# Minibinder variants against DNA protection during starvation protein

The target was DNA protection during starvation protein from Bacteroidia.

Target sequence: MKTNESTKVINLLNQVLSDLQVVYQNLRASHWLIKGNQFYQLHKFYEELYNETSEMVDEVAERILMLGGEPLHTYSDYLKASKITVVTKVPKGFESLKTVVDDQEYLLASYRSILDAADDNKDEGTVALMSDFIASTEKRLWMLHSTLA

Starting binder sequence: MSGEEIVAQMIADYDKQSEKDDKEYDAAEARIRAEAEAEASDSDDADEIMARARRKRHRLRRQKAQIRQDRFFVLLLVMIANQ

Folding the sequences together gives this model.
Amino acid sequence: MKTNESTKVINLLNQVLSDLQVVYQNLRASHWLIKGNQFYQLHKFYEELYNETSEMVDEVAERILMLGGEPLHTYSDYLKASKITVVTKVPKGFESLKTVVDDQEYLLASYRSILDAADDNKDEGTVALMSDFIASTEKRLWMLHSTLA
Amino acid sequence: MSGEEIVAQMIADYDKQSEKDDKEYDAAEARIRAEAEAEASDSDDADEIMARARRKRHRLRRQKAQIRQDRFFVLLLVMIANQ
Repeated sequence: MKTNESTKVINLLNQVLSDLQVVYQNLRASHWLIKGNQFYQLHKFYEELYNETSEMVDEVAERILMLGGEPLHTYSDYLKASKITVVTKVPKGFESLKTVVDDQEYLLASYRSILDAADDNKDEGTVALMSDFIASTEKRLWMLHSTLA
Repeated sequence: MSGEEIVAQMIADYDKQSEKDDKEYDAAEARIRAEAEAEASDSDDADEIMARARRKRHRLRRQKAQIRQDRFFVLLLVMIANQ
């Protein structure tokens, strides 16, 4: 059940789906490779964040399906579409969190763009989902900036 | 108690609370699933009932992760203060 209005929202959701998948793997790599000061705490932080990210991936993919779209669903699709830089080295300690901040700020802007497009289409379900993502991401960024200050 | 001992105790408390949260959230998630399965077996709207339950379970799992992240940041700030 796809309309022209839904096509824009579906395209934006597929973009953020792809970005979330790359962020998910970046967080797993950081979980595996983190070393240095605060290892135990950062190791747990990365695990909890990639778990939350995995849930967000499922919610976005299912929302696309509810809108009558087809979620991107291959690794090659995700890598082609995503604007997120793949992590190839994980710095020691808190330095590793700087990439997380950059990715979360990019995602926050994406969620806001999707919310605006969904609101224009009276797509209340997508607005509600993005509102949840925005609130949690804003809180996380506040905590990360406080930690890095 | 030394700063090192304080940090070790806080990590142990974090782990203990995380285990308690896991049990509580797993039980809540299982209850949502079981209730939806029972309702769906008696309804023409089975697909919708199960979809609503799945969305609730996703939110519940995210809530657990968010609460744990909140506790993590508190732990991290205390550890920074004790360096």

All structures and binding outcomes described here were computed, and none was measured in an experiment.

## Helix 2 and the target's helical face

The first substitution, F73D, replaced a phenylalanine on binder helix 2 that rested against target F45, M143 and L144. The variant was predicted to be a weaker binder than the baseline, meaning the best design so far, here the starting sequence. It could not be placed reliably on the target. Aspartate probably cost both the ring's packing and the energy needed to strip water from a charge among nonpolar side chains. F73 stayed.

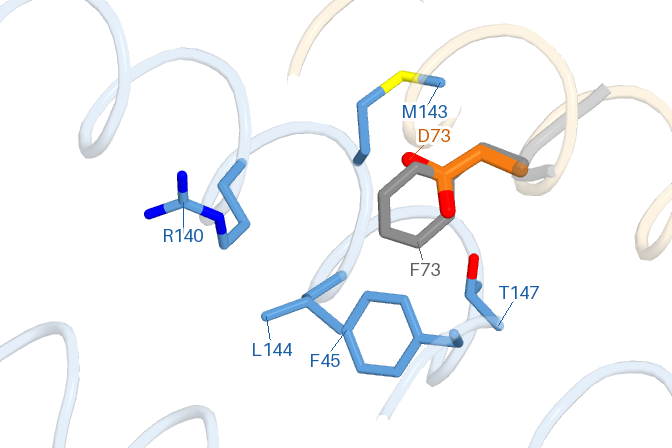
F73D overlaid on the baseline pose, with the old side chain in gray, the new one in orange, and target F45, R140, M143, L144 and T147 in blue. In every panel, a dashed line is a polar contact in that particular model; the text follows the consensus of the predictions, so the two can differ.

Q69R changed a binder glutamine that lay against target E48 and L49 and hydrogen-bonded to target E52 and R140. Predicted recognition of the target was poorer than in the baseline, and no dependable pose emerged. A neutral amide can donate a hydrogen bond to glutamate while accepting one from arginine. An arginine side chain can only donate, and may also have been repelled by target R140.

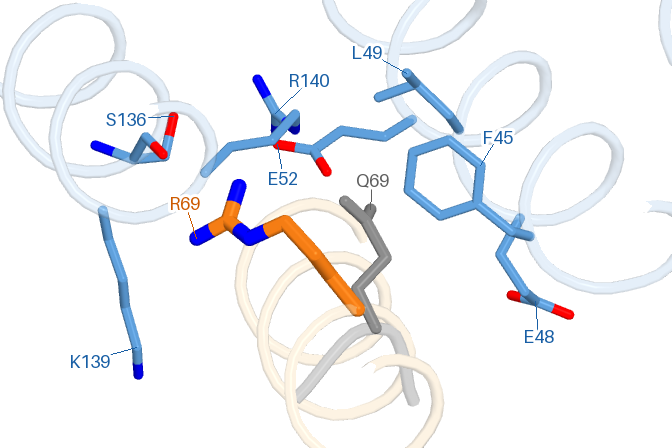
Q69R overlaid on the baseline pose, among target residues including E48, L49, E52 and R140.

Q69N shortened the same link between target E52 and R140 by one methylene while keeping the amide. The computed interface was worse than the baseline's, again without a trustworthy pose. This suggested that reach mattered as well as hydrogen-bonding chemistry, and Q69 was retained.

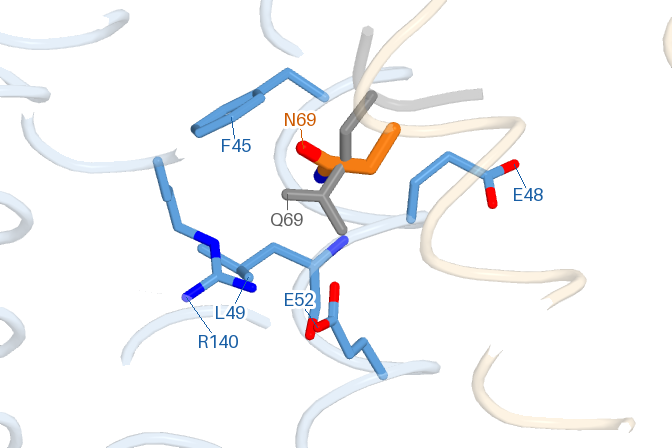
Q69N with target F45, E48, L49, E52 and R140.

L75F put an aromatic ring in place of a helix 2 leucine that only grazed target Q41. Taken alone, the substitution was predicted to loosen binding relative to the baseline, and it was dropped. The variant's placement was uncertain, and the leucine's marginal contact did not explain the loss.

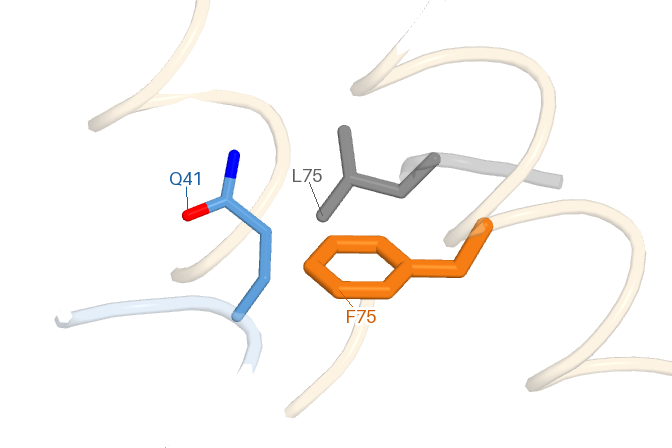
L75F beside target Q41.

R62A cut back a binder arginine that formed salt bridges with target E59 and D132 and lay along target E52, E55 and F133. This variant was a weaker predicted binder than the baseline and had no well-defined pose. A methyl group could presumably replace neither the charge pairing nor the long side chain's packing in this acidic patch, so R62 remained.

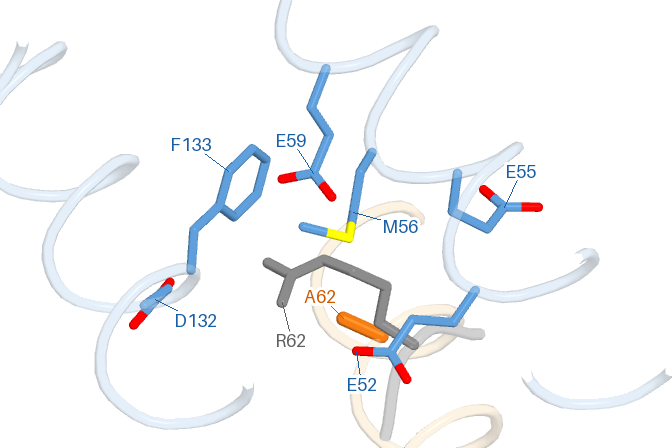
R62A overlaid on the baseline pose, with target E52, E55, M56, E59, D132 and F133.

## Around target Y40, Q41 and F94

I80L moved the branch point of a side chain near the end of binder helix 2, where isoleucine touched target F94. Modelled recognition was about equal to that of the baseline. Leucine met the same ring, suggesting that this contact did not depend on a precise shape. The baseline kept I80.

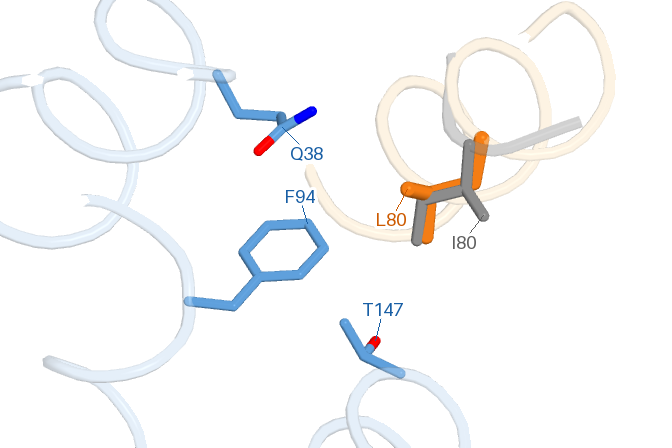
I80L near target Q38, F94 and T147.

I11M changed a residue on binder helix 1 that leaned on target Y40. The computed interface was better than that of the baseline. Methionine still met Y40, and elsewhere binder Y14 gained contact with target K44 while binder H58 gained a hydrogen bond to target E62. The longer, unbranched side chain may have adapted to the tyrosine ring and let both helices settle more favorably. I11M was carried forward as the new baseline.

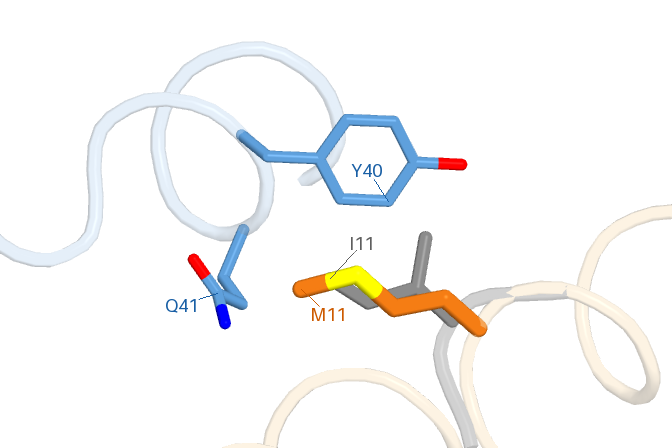
I11M beside target Y40 and Q41.

M79L exchanged a helix 2 methionine, in contact with target Q41, for leucine. With this one change, the design was expected to bind about as tightly as the I11M baseline. Leucine preserved the contact, so either nonpolar side chain appeared adequate, and M79 was left in place.

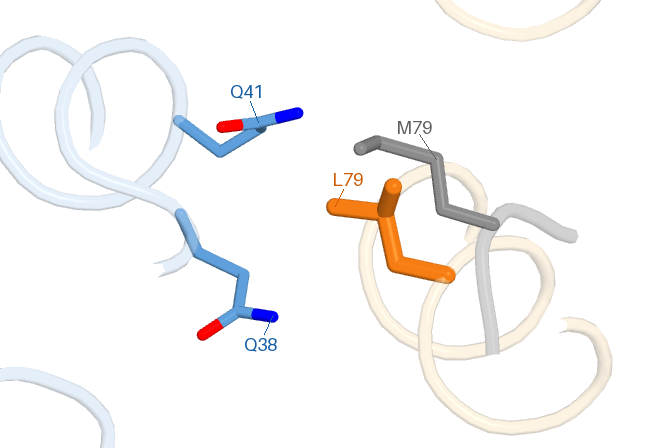
M79L beside target Q38 and Q41.

I80V removed one carbon from the binder isoleucine that touched target F94. The variant was predicted to be about as effective a binder as the baseline. Valine made no persistent contact with the target, which, together with I80L, implied that position 80 contributed little. The substitution was not adopted.

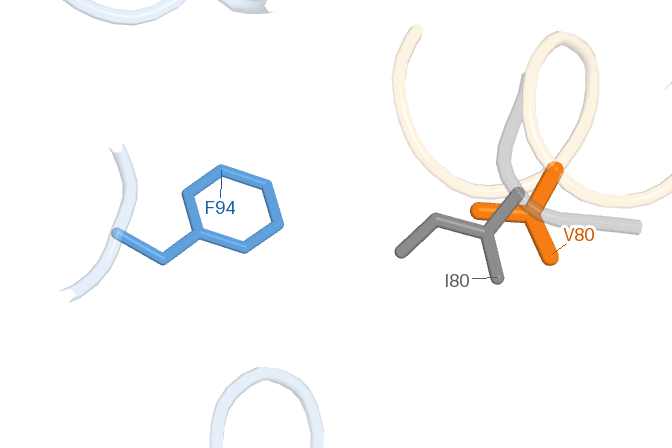
I80V with target F94.

## Around target F45 and E52

Q66K placed a positive charge on helix 2 where glutamine had rested against target E52 and hydrogen-bonded to it. Predicted recognition was far poorer than in the baseline, and the complex had no reliable pose. Although lysine can pair with glutamate, its longer side chain may not have fitted the space, or its charge may have been costly to bury. Q66 stayed.

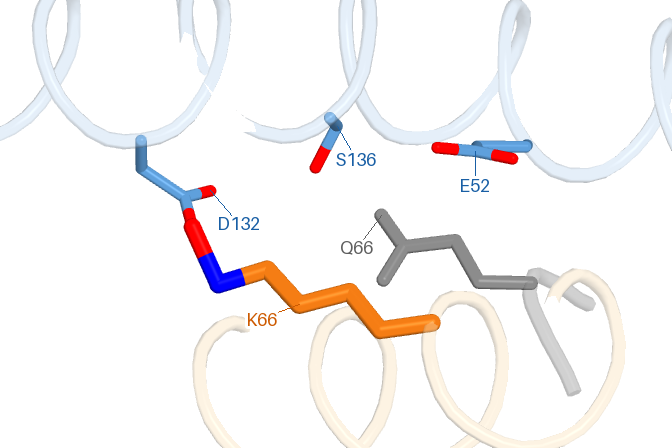
Q66K with target E52, D132 and S136.

F72L substituted a smaller, aliphatic side chain for a helix 2 phenylalanine that contacted target Q41, L42 and F45. The computed interface was far better than the baseline's. Leucine kept Q41 and F45, gave up L42 and reached target K44. Elsewhere, binder M11 gained a backbone hydrogen bond to target Y40, and binder L76 and M79 came against target Q41 and Q38, respectively. These scattered gains suggested that the ring had held neighboring parts of the binder away from the surface. The baseline became I11M+F72L.

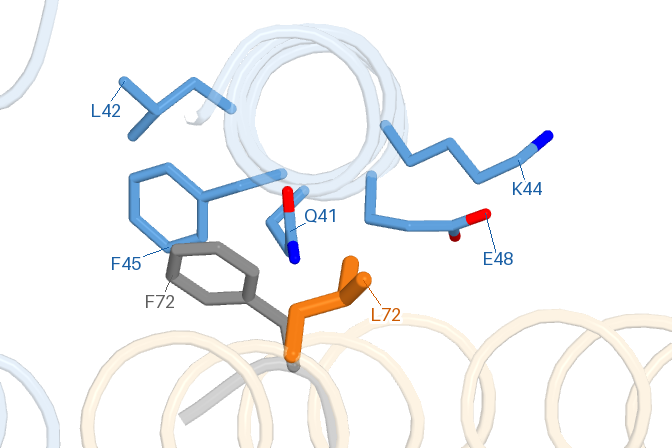
F72L among target Q41, L42, K44, F45 and E48.

Q69D introduced an acid at the binder glutamine that now touched target F45 and L49 and still hydrogen-bonded to target E52 and R140. On its own, this substitution was predicted to make binding much looser than in the baseline, and it was discarded.

Aspartate formed a salt bridge with target R140 and a hydrogen bond to target S136, but lost the other glutamine contacts, and the binder shifted. Binder M11 and R68 picked up target Q41 and N51, respectively, and binder R61 paired with target E62. Meanwhile, M11 lost its backbone bond to target Y40, and binder H58 lost its bond to target E55 and its contact with E59. The new salt bridges apparently did not compensate. Of the residues tried at position 69, only glutamine seemed to combine the length and the mixed donor and acceptor character needed to span target E52 and R140.

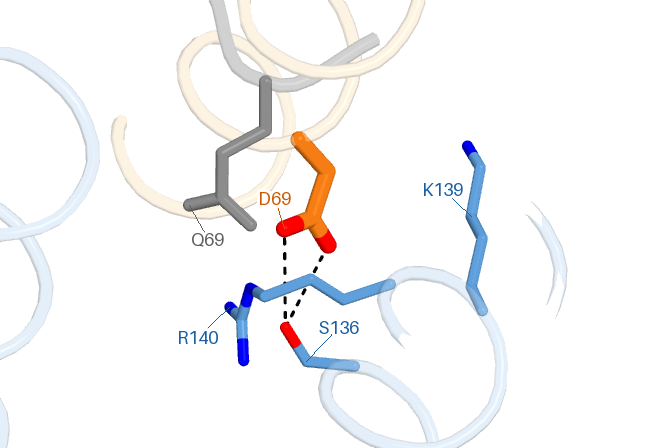
Q69D with target S136, K139 and R140, with the baseline binder overlaid on the variant's pose.

## The acidic stretch from target E52 to E62

H58K replaced a helix 2 histidine that hydrogen-bonded to target E55 and E62 and sat against target D58 and E59. The variant was modelled as a weaker binder than the baseline. Lysine kept D58 and formed a salt bridge with E62, but no longer engaged E55 or E59. Binder R62 added a salt bridge to target E52 and contact with M56, and binder Q69 touched target E48. Histidine's ring, able to bond in two directions, probably suited this cluster of acids better than a single terminal charge. H58 was retained.

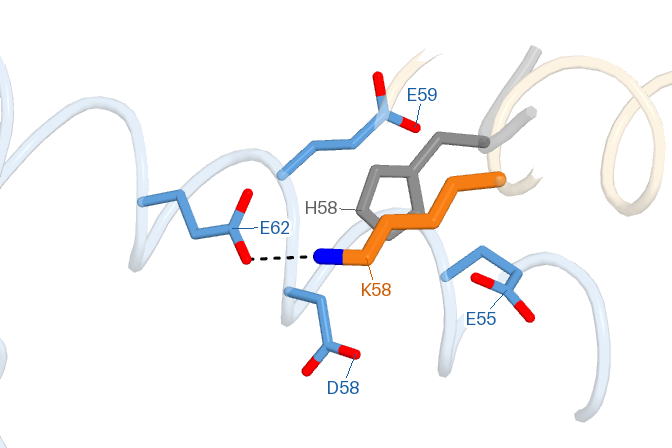
H58K facing target E55, D58, E59 and E62.

A65S added a hydroxyl to the binder alanine lying against target E52. Recognition was predicted to be roughly equal to the baseline's. Serine made the same contact without a new hydrogen bond to the target, so it seemed to act simply as another small residue. The baseline kept A65.

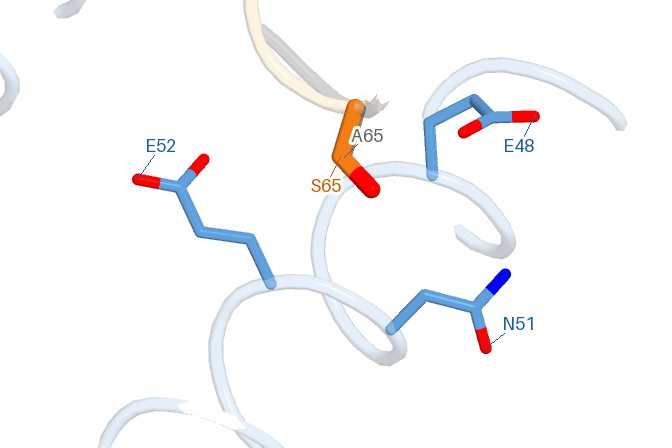
A65S near target E48, N51 and E52.

## The surface spanning target Q41, F45 and F94

L76N put a polar side chain of similar size in place of the helix 2 leucine touching target Q38, Q41, F94 and T147. Taken alone, it was expected to give weaker binding than the baseline and was set aside. Only the F94 contact survived, probably because an amide was a poor match for a site that relied on nonpolar packing.

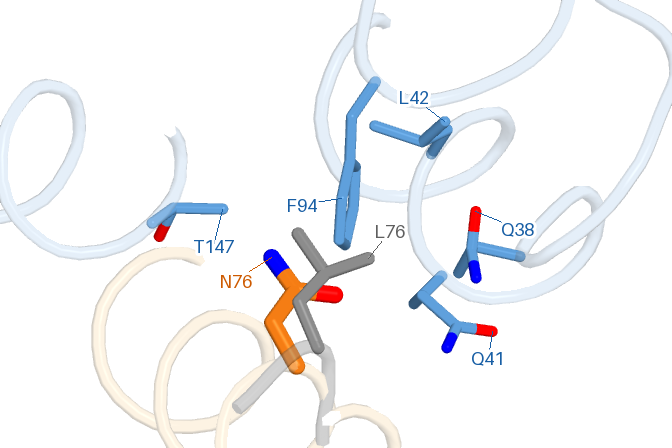
L76N among target Q38, Q41, L42, F94 and T147.

L76F replaced that same leucine, between target Q38, Q41, F94 and T147, with an aromatic residue. This variant was a stronger predicted binder than the baseline. Phenylalanine let go of Q38, kept the other partners and extended to target L42 and F45. Binder M11 gained contact with target Q41 but lost its backbone hydrogen bond to Y40. In keeping with L76N, the site appeared to reward nonpolar bulk, with the ring filling space that leucine could not. The baseline became I11M+F72L+L76F.

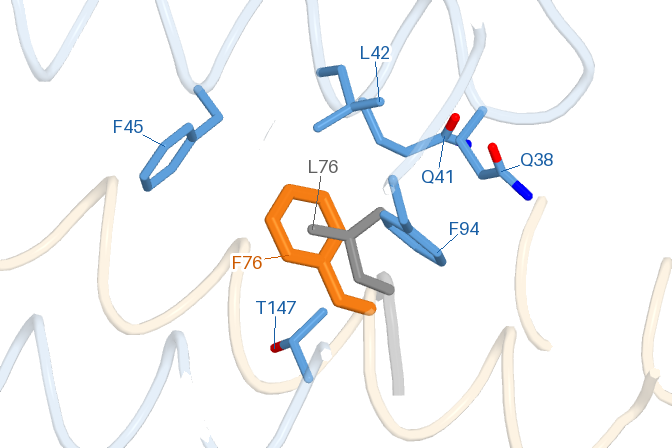
L76F among target Q38, Q41, L42, F45, F94 and T147.

L72W introduced an indole where the binder leucine now rested on target K44 and F45. Predicted recognition was poorer than in the baseline, so L72 stayed. Tryptophan kept both partners and added target Y40 and Q41, so the contacts alone did not account for the decline. Since leucine had also outperformed phenylalanine here, a plausible reading was that large rings crowded this position.

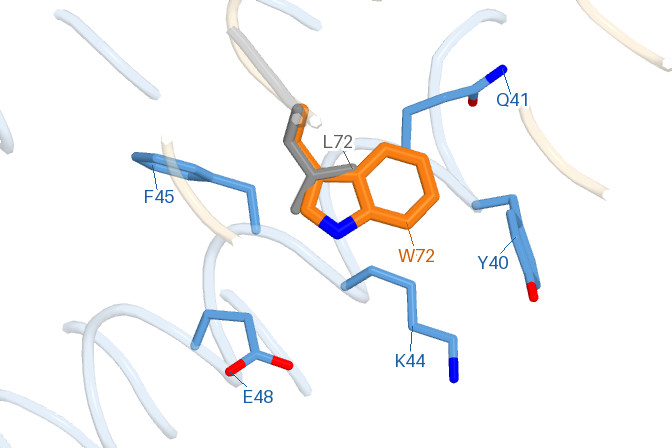
L72W among target Y40, Q41, K44, F45 and E48.

## The whole interface

The best design overall was I11M+F72L+L76F. Its interface was modelled with confidence, and its predicted binding was far better than that of the starting design.

Final binder sequence: MSGEEIVAQMMADYDKQSEKDDKEYDAAEARIRAEAEAEASDSDDADEIMARARRKRHRLRRQKAQIRQDRLFVLFLVMIANQ

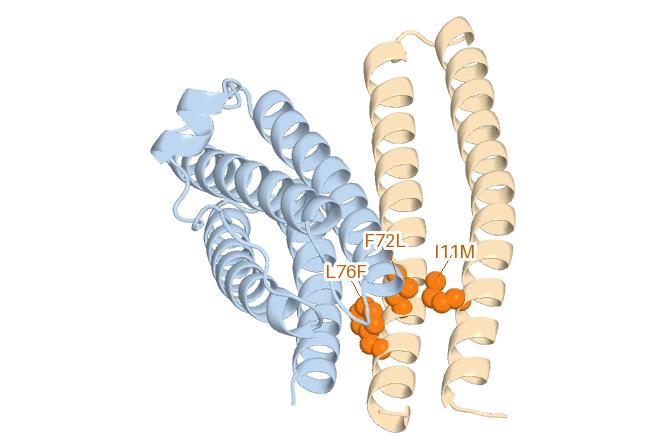
The final complex, with the target in pale blue, the binder in pale orange and the side chains changed by I11M+F72L+L76F as orange spheres.

The predictions favored a binder with nonpolar side chains of well-matched size around target F45. On the binder, that meant phenylalanine at 73 against target M143 and L144, phenylalanine at 76 reaching target L42 and F94, and the smaller leucine at 72. Flexible methionine was preferred to isoleucine at 11, beside target Y40. Aspartate at 73, asparagine at 76 and aromatic rings at 72 or 75 were disfavored, whereas positions 65, 79 and 80 tolerated conservative substitutions.

Along the target's charged surface, the predictions favored binder R62 between target E59 and D132, binder H58 between target E55 and E62, and neutral glutamines at 66 and 69, both bonded to target E52 and the latter also to R140. They argued against exchanging that histidine or either glutamine for a charged residue merely because an opposite charge lay nearby: every such substitution tried weakened predicted binding.